# A minibinder against a COQ10 START domain protein

The target was a coenzyme Q-binding protein COQ10 START domain-containing protein from a BD1-7 clade bacterium.

Target sequence: MPLHYIEERTIDAPAETVFDVIADFPNYAEWNPWIERVEGKPEPGADLVVDSVMGNRRPKFRHRMLTADRPYVFHWCDLGWFTLFAKGERKRTIEPVTDIQCVYRVELNVTGSGSGLASLFFGKFMKNGLNGEASGLKTRAEQLHKQA

Starting binder: MSLEEIFEKHQDDLADFFFDMSEGFEKKKKKIKKSAKSDKEKAEKLAKAFKKFGKDFVKKLTKLLKKY

The two are predicted to dock like this:
């Protein structure tokens, strides 16, 4: 059974501001509780290395950029041996409501025959990380907008 | 206590276990890719390493879960 983790926030900032925070790969630690930085370019087809924080561990996960359609969509997927059993895709969408407000949604979908086992090993990290990431993004983007 | 409850309660330890095993396997893969002289030899060694990794993973996971 595939797994879906979803978070949604109304963000009092322009969609472009939200997207640019997401695309600012070196500075993720300023707002993201479970990613310190992303190495690579935010361009479709690019290979990325996500420097993650999970408890006391700092694992690095290879990813592939799928879509970077500013300001609307930012989408990547997992790479690695474990994707034979459980493959994650994280899709971020930003729906403009006004020129200074948007609805941000992040979805983490885990598919494959081992997705249930992935939930057992990492479900708490995925749920808490995604929730904290969405809140951090909202705070960061609104702070930047107010300063602008 | 159900298996789900055990994993939830001890998720930090179980994630650490997973990453330790995965890191060990990745190191083994790199050594094989550097040392193998042919694609056939590389594939053979990688298959053997993955089989051993699977056995070790199950054995060590079982031992860890018995402690809870």
């Amino acid at each position: 059974m595939p797994l879906h983790y979803i978070e949604e926030r109304t963000i009092d900032a322009p969609a472009e501001t939200v997207f640019d925070v997401i695309a600012d790969f070196p500075n993720y630690a300023e707002w993201n509780p479970w990613i310190e930085r992303v190495e690579g370019k935010p361009e479709p087809g690019a290979d990325l290395v996500v420097d993650s924080v999970m408890g006391n561990r700092r694992p690095k996960f290879r990813h592939r950029m799928l879509t970077a359609d500013r300001p609307y969509v930012f989408h990547w997927c997992d790479l690695g041996w474990f994707t034979l059993f459980a493959k994650g895709e994280r899709k971020r969408t930003i729906e403009p409501v006004t020129d200074i407000q948007c609805v941000y949604r992040v979805e983490l979908n885990v598919t494959g025959s081992g997705s249930g086992l992935a939930s057992l090993f990492f479900g708490k990290f995925m749920k808490n990380g995604l929730n904290g990431e969405a809140s951090g993004l909202k705070t960061r983007a609104e702070q930047l907008h107010k300063q602008a | 206590m159900s298996l789900e409850e055990i994993f939830e309660k001890h998720q930090d330890d179980l994630a650490d276990f997973f990453f330790d095993m995965s890191e060990g396997f990745e190191k083994k893969k790199k050594k094989i890719k550097k040392s193998a002289k042919s694609d056939k030899e590389k594939a053979e060694k990688l298959a053997k390493a993955f089989k051993k990794f699977g056995k070790d993973f199950v054995k060590k996971l079982t031992k860890l879960l018995k402690k809870y």

None of these binders was made or tested; every structure and binding effect is a prediction.

## The first helix and its neighbors

Let's begin with histidine in place of Gln11, on the binder's first helix. So, this mutant versus the starting design: they were predicted to bind about equally. The glutamine had hydrogen-bonded to the target's backbone at Leu120, Lys124 and Phe125. Histidine bonded to the backbone of Phe121 instead and kept most of the packing, apparently a fair exchange.

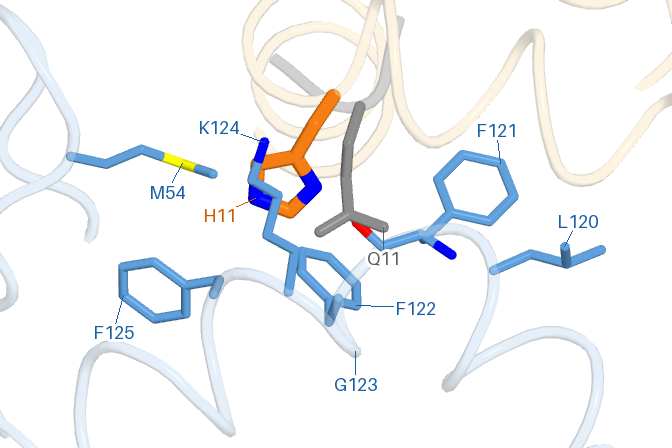
Histidine (orange) in place of Gln11 (gray), with target residues in blue, including Leu120, Phe121, Lys124 and Phe125. Only one of the repeated predictions is pictured each time, with dashes for its possible hydrogen bonds; only those that persist from model to model count as bonds in the text.

Aspartate in place of Glu23, with lysine in place of Phe57 on the second helix, shifted predicted binding unfavorably. Glu23 had formed a salt bridge with the target's Arg57, while the binder's Phe57 had rested against target Phe121. The mutant could not be placed reliably. A shortened acid or a charge beside an aromatic ring could each have been responsible.

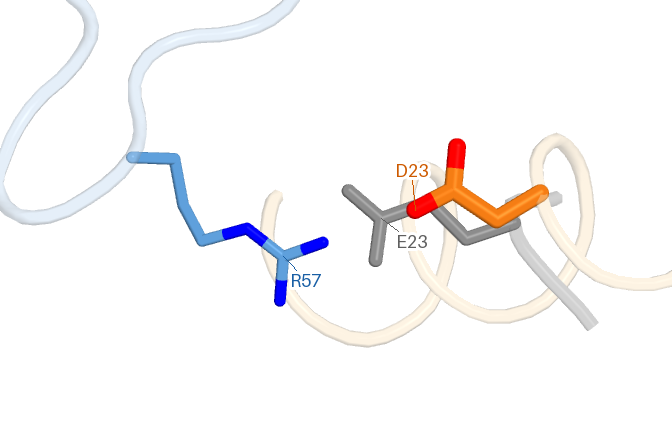
Aspartate in place of Glu23, with the target's Arg57.

The thing to know about methionine in place of Phe18 is that it left the predicted interaction about the same. The ring had touched the target's Trp81, Phe121 and Phe122; methionine, flexible but still hydrophobic, kept both phenylalanines. Elsewhere on the binder, Phe17 reached target Phe121, and Glu26 took over from Ser22 in hydrogen-bonding to Trp81.

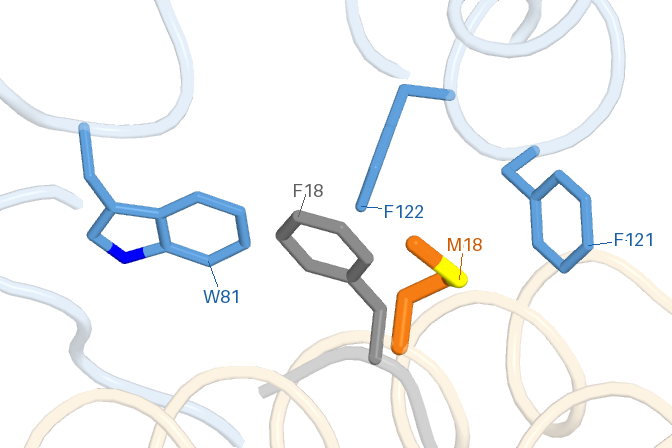
Methionine in place of Phe18, with the target's Trp81, Phe121 and Phe122.

Now take leucine in place of Glu4, again with methionine in place of Phe18. Against the starting design, predicted binding was about even. Glu4 had leaned on the target's Leu120, which the leucine only grazed, so its greasier side chain found little to bury. Methionine made the same contacts as before.

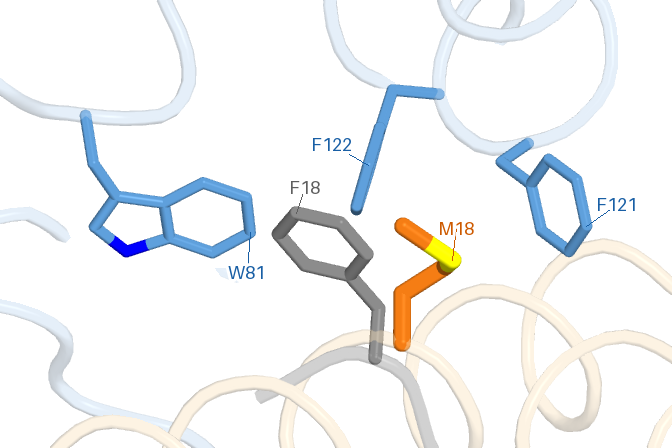
Methionine in place of Phe18 in the double mutant, with the target's Trp81, Phe121 and Phe122.

Glutamate in place of Asp12, together with aspartate in place of Glu26, left modelled binding roughly where it was. Both sat at the fringe, position 12 brushing the target's Phe125 and position 26 its Trp81. The longer Glu12 also skimmed target Gly55, but both mutations preserved charge and neither made a firm contact.

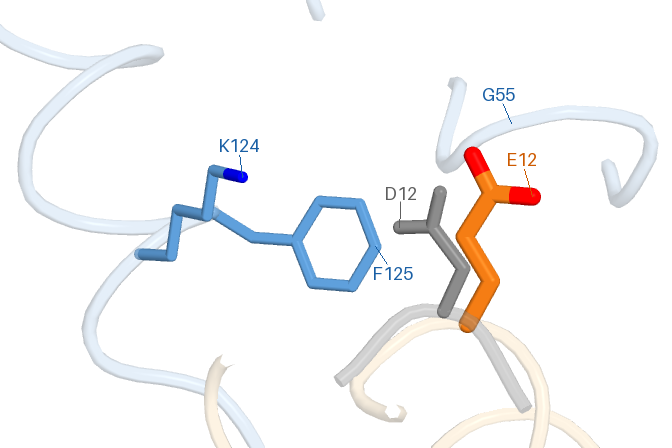
Glutamate in place of Asp12, with the target's Gly55, Lys124 and Phe125.

As for glutamate in place of Phe18 with leucine in place of Glu26, the pair weakened the predicted interaction, and no dependable bound arrangement emerged. Glu26 had hardly reached the target, whereas Phe18 had sat among its aromatic rings. Burying a charge where methionine had been tolerated was the likelier problem, though this mutant could not separate the two mutations.

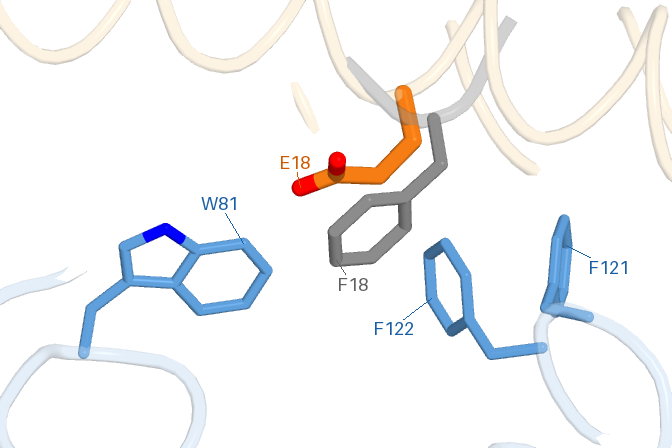
Glutamate in place of Phe18, laid onto the earlier design's pose, with the target's Trp81, Phe121 and Phe122.

So, tyrosine in place of Lys29 versus the starting design: again, much the same predicted binding. The tyrosine settled against the target's Trp81, which lysine had only skimmed. But binder Phe18 lost that tryptophan, and Glu4 and Gln11 lost contacts with target Leu120, perhaps cancelling the gain.

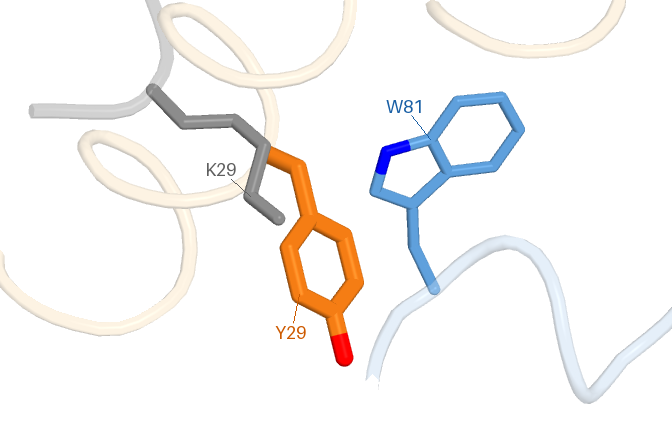
Tyrosine in place of Lys29, with the target's Trp81.

Asparagine in place of Gln11, combined with glutamine in place of Phe19, moved predicted binding unfavorably, and the mutant's position on the target was uncertain. Phe19 had lain against the target's Met54, Arg57, Pro59, Phe61 and Phe122, a largely nonpolar patch that would suit an amide poorly. The shorter Asn11 might also have fallen short of the target's backbone.

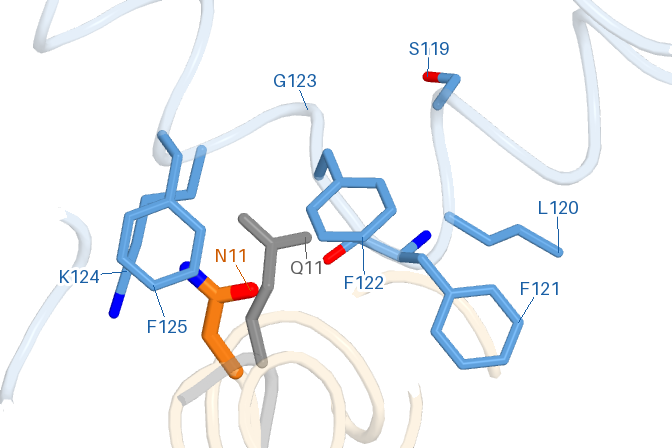
Asparagine in place of Gln11, laid onto the earlier design's pose, with the target's stretch from Ser119 to Phe125.

## Around the target's Trp81 and Leu120

The thing to know about asparagine in place of Phe25 with aspartate in place of Phe50 is that together they greatly strengthened the predicted interaction. Phe25, on the first helix, had made no lasting target contact; Phe50, on the second, had touched target Phe85. Now Asn25 grazed the target's Trp81, Asp50 lay against it, and the whole binder shifted.

Binder Glu8 gained a salt bridge with target Lys124, and Asp12 a backbone hydrogen bond to target Arg57. Gln11 gave up some contacts, and binder Lys29 came near the like-charged target Arg62. Shedding bulky rings may have allowed a better seating, though neither mutation could be credited alone. Both were carried forward in what became the best design so far.

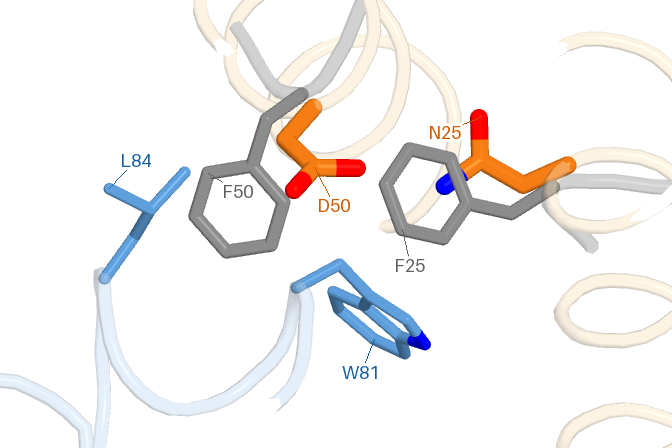
Aspartate in place of Phe50 and asparagine in place of Phe25, with the old binder laid onto the new pose and the target's Trp81 and Leu84 drawn.

Next, phenylalanine in place of Leu61, on the second helix, versus the best design so far: the mutant was predicted to bind more weakly. Both side chains touched the target's Leu117 and Phe121. Binder Phe7 also reached Leu117, while the Glu8 salt bridge disappeared. The larger ring may have nudged the binder, but the contacts offered no clear explanation.

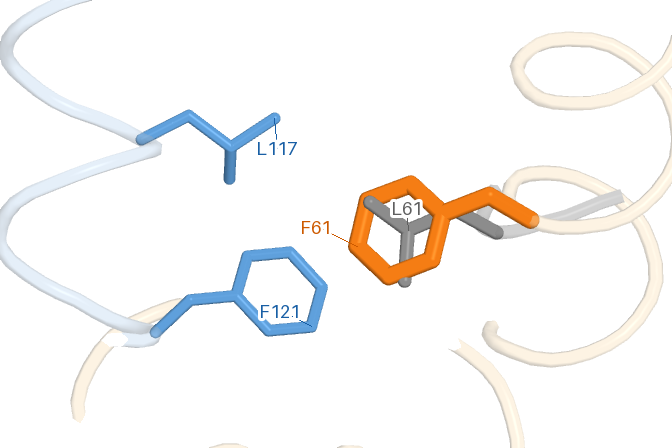
Phenylalanine in place of Leu61, with the target's Leu117 and Phe121.

Aspartate in place of Glu8, with phenylalanine in place of Asp50, shifted predicted binding sharply for the worse. The shorter Asp8 lost the bridge to target Lys124, and binder Asp12 lost its backbone bond to target Arg57. The restored Phe50 covered more of the target, touching Trp81, Leu84 and Phe85, yet that did not compensate. It may even have disturbed the new seating, though either mutation could have been to blame.

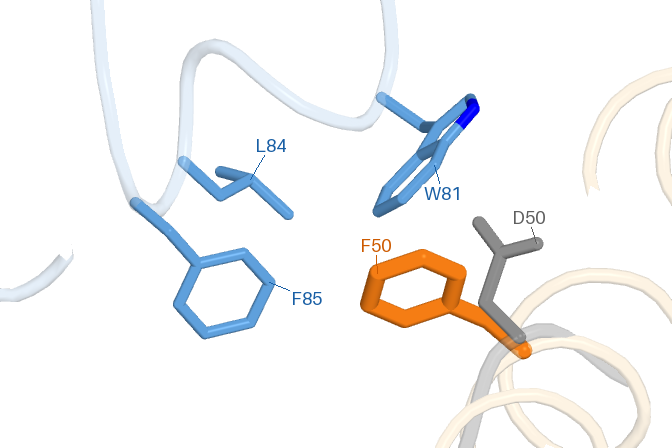
Phenylalanine in place of Asp50, with the old binder laid onto the new pose and the target's Trp81, Leu84 and Phe85 drawn.

What about glutamate in place of Phe7, early in the first helix? It weakened the predicted interaction. The ring had packed against the target's Leu120 and Phe121; glutamate kept Leu120 and hydrogen-bonded to Ser119, but let go of Phe121. Binder Glu8 and Gln11 gained hydrogen bonds, while Asp12 lost its backbone bond. The new polar contacts seemed a poor substitute for hydrophobic packing.

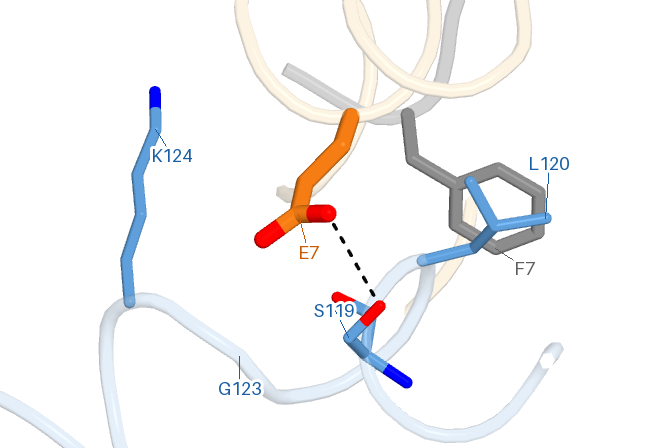
Glutamate in place of Phe7, with the old binder laid onto the new pose and the target's Ser119, Leu120, Gly123 and Lys124 drawn.

## The middle of the first helix

So, leucine in place of Ala15 versus the best design so far: the mutant was predicted to bind more tightly. Alanine had touched only the target's Arg57. Leucine kept that contact and reached Met54, Phe121 and Phe122 too, probably filling hydrophobic space that a methyl group had left empty. The mutation was kept, and this became the best design so far.

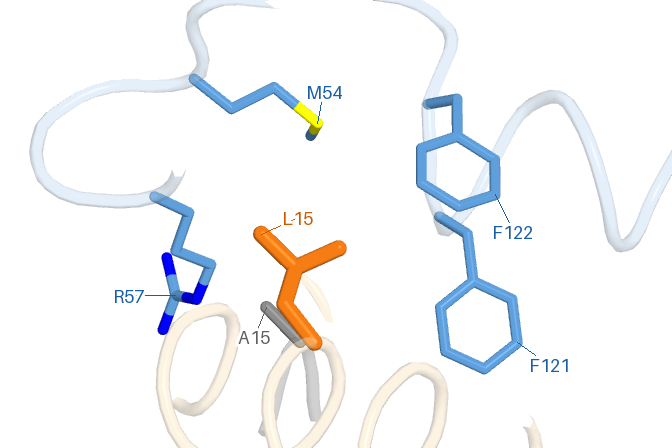
Leucine in place of Ala15, with the target's Met54, Arg57, Phe121 and Phe122.

Aspartate in place of Ser22, when put into that design, left predicted binding about where it was. Both residues hydrogen-bonded to the target's Trp81. A hydroxyl and a carboxylate can each accept a bond from the indole nitrogen, and the added charge apparently brought nothing more.

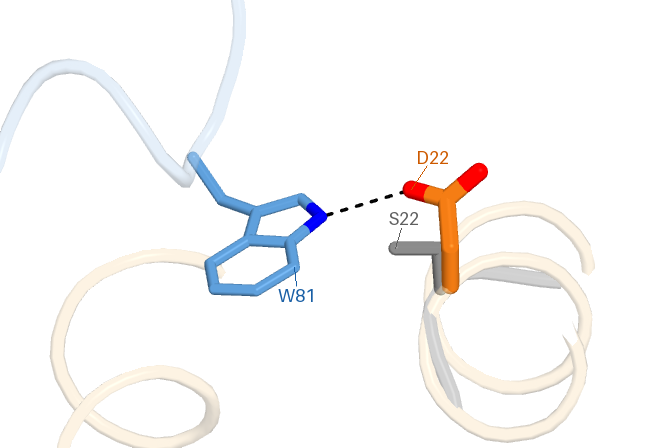
Aspartate in place of Ser22, with the target's Trp81.

The thing to know about histidine in place of Leu14 is that it greatly weakened the predicted interaction. Histidine actually made fuller contact with target Phe121, which leucine had only brushed. But binder Asp12 lost both its backbone bond and its salt bridge to target Arg57, Asp20 paired with that arginine instead, and Leu15 left target Met54 and picked up Phe125. The polar ring may have displaced the helix.

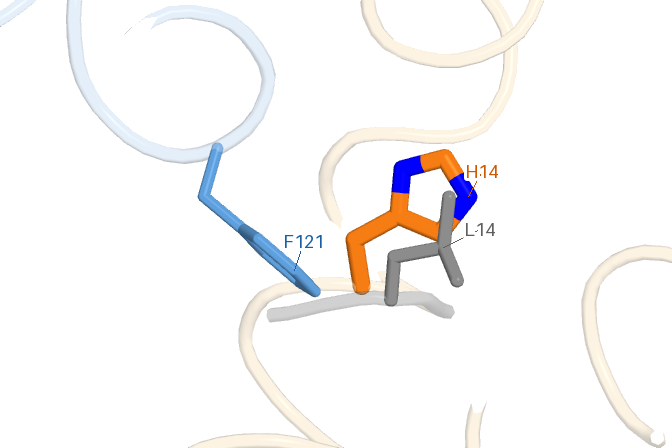
Histidine in place of Leu14, with the target's Phe121.

## Where the two helices meet the target

Now methionine in place of Leu3 with asparagine in place of Phe57: against the best design so far, predicted binding was far weaker. Met3 barely kept Leu3's contact with target Leu120. The binder's Phe57 had spanned target Trp81 and Phe121, but asparagine reached only Trp81, and binder Glu8, Leu15 and Phe18 lost contacts too. As with the earlier lysine, losing the ring was a plausible cause, though again a second mutation clouded the reading.

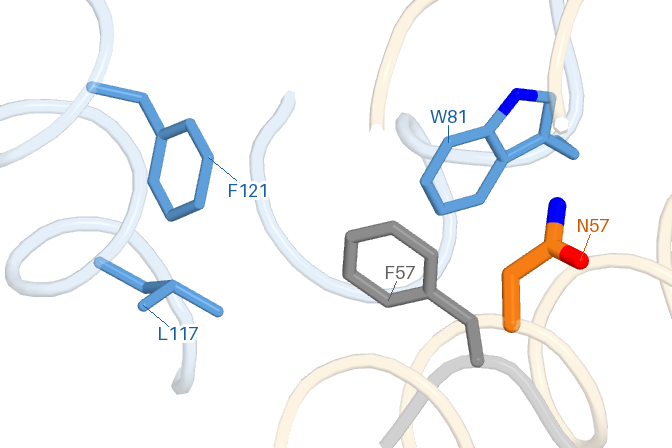
Asparagine in place of Phe57, with the target's Trp81, Leu117 and Phe121.

Leucine in place of Phe17, on the first helix, shifted predicted binding very unfavorably. Neither residue held a steady contact with the target, so direct packing could not explain it. Yet binder Asp12, Leu15 and Asp20 changed partners just as in the His14 mutant. Phe17 may have braced the binder internally, holding its contact residues in position.

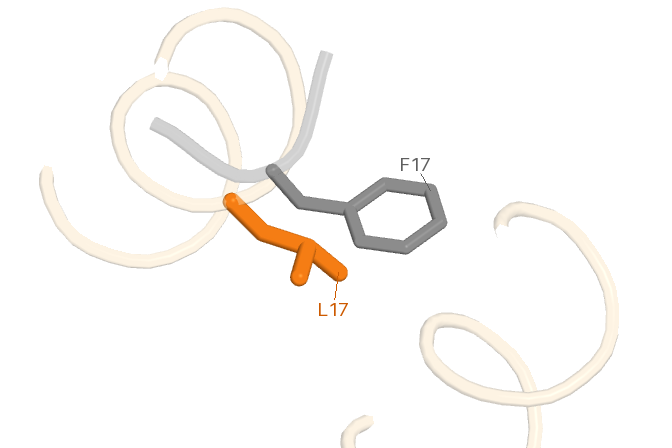
Leucine in place of Phe17, with no target residue close enough to be drawn.

With leucine in place of Val58, on the second helix, the predicted interaction was essentially unchanged. Either hydrophobic side chain rested against the target's Phe85. The salt bridge from binder Glu8 to target Lys124 vanished without evident cost, suggesting that it was not essential.

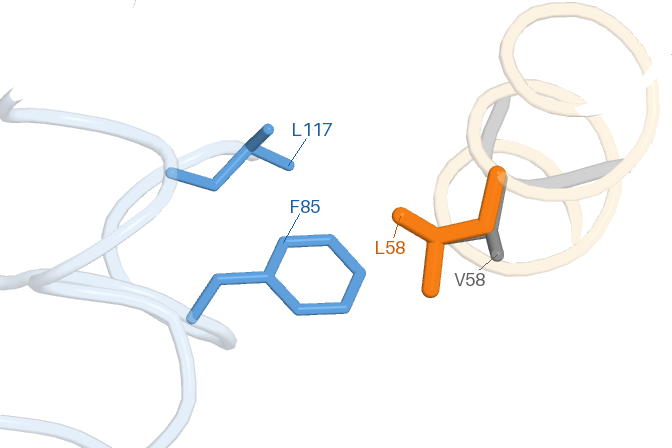
Leucine in place of Val58, with the target's Phe85 and Leu117.

## What this target wants

The best design overall carried leucine in place of Ala15, asparagine in place of Phe25 and aspartate in place of Phe50. It was predicted to bind far better than the starting design, with a confidently modelled interface.

Final binder: MSLEEIFEKHQDDLLDFFFDMSEGNEKKKKKIKKSAKSDKEKAEKLAKADKKFGKDFVKKLTKLLKKY

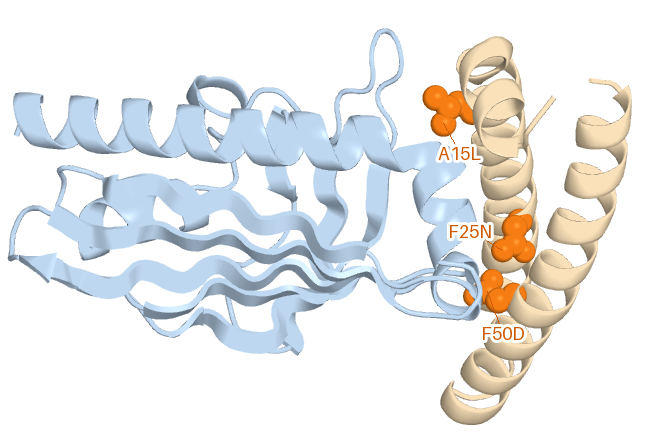
The final complex, with the target pale blue, the binder pale orange and side chains that differ from the start as orange spheres.

The predictions favored a hydrophobic binder face over the target's Trp81, Leu120, Phe121 and Phe122. Binder Phe7, Leu15, Phe18, Phe19, Phe53, Phe57 and Leu61 carried that face. Single mutations supported phenylalanine over glutamate at 7, leucine over alanine at 15, and leucine over phenylalanine at 61. Methionine served at 18 in the starting design, and either valine or leucine suited 58.

Around that face, the favored design placed binder Asp12 and Asp16 against target Arg57, and a hydrogen-bonding side chain at 22 beside target Trp81. It had small polar residues at 25 and 50, whose predicted benefit was seen only as a pair.

The predictions argued against polar or charged residues at binder positions 18, 19 and 57, though that evidence came from double mutants. They also favored leaving Leu14 and Phe17 alone: these hardly touched the target, yet changing either brought a large predicted loss in binding.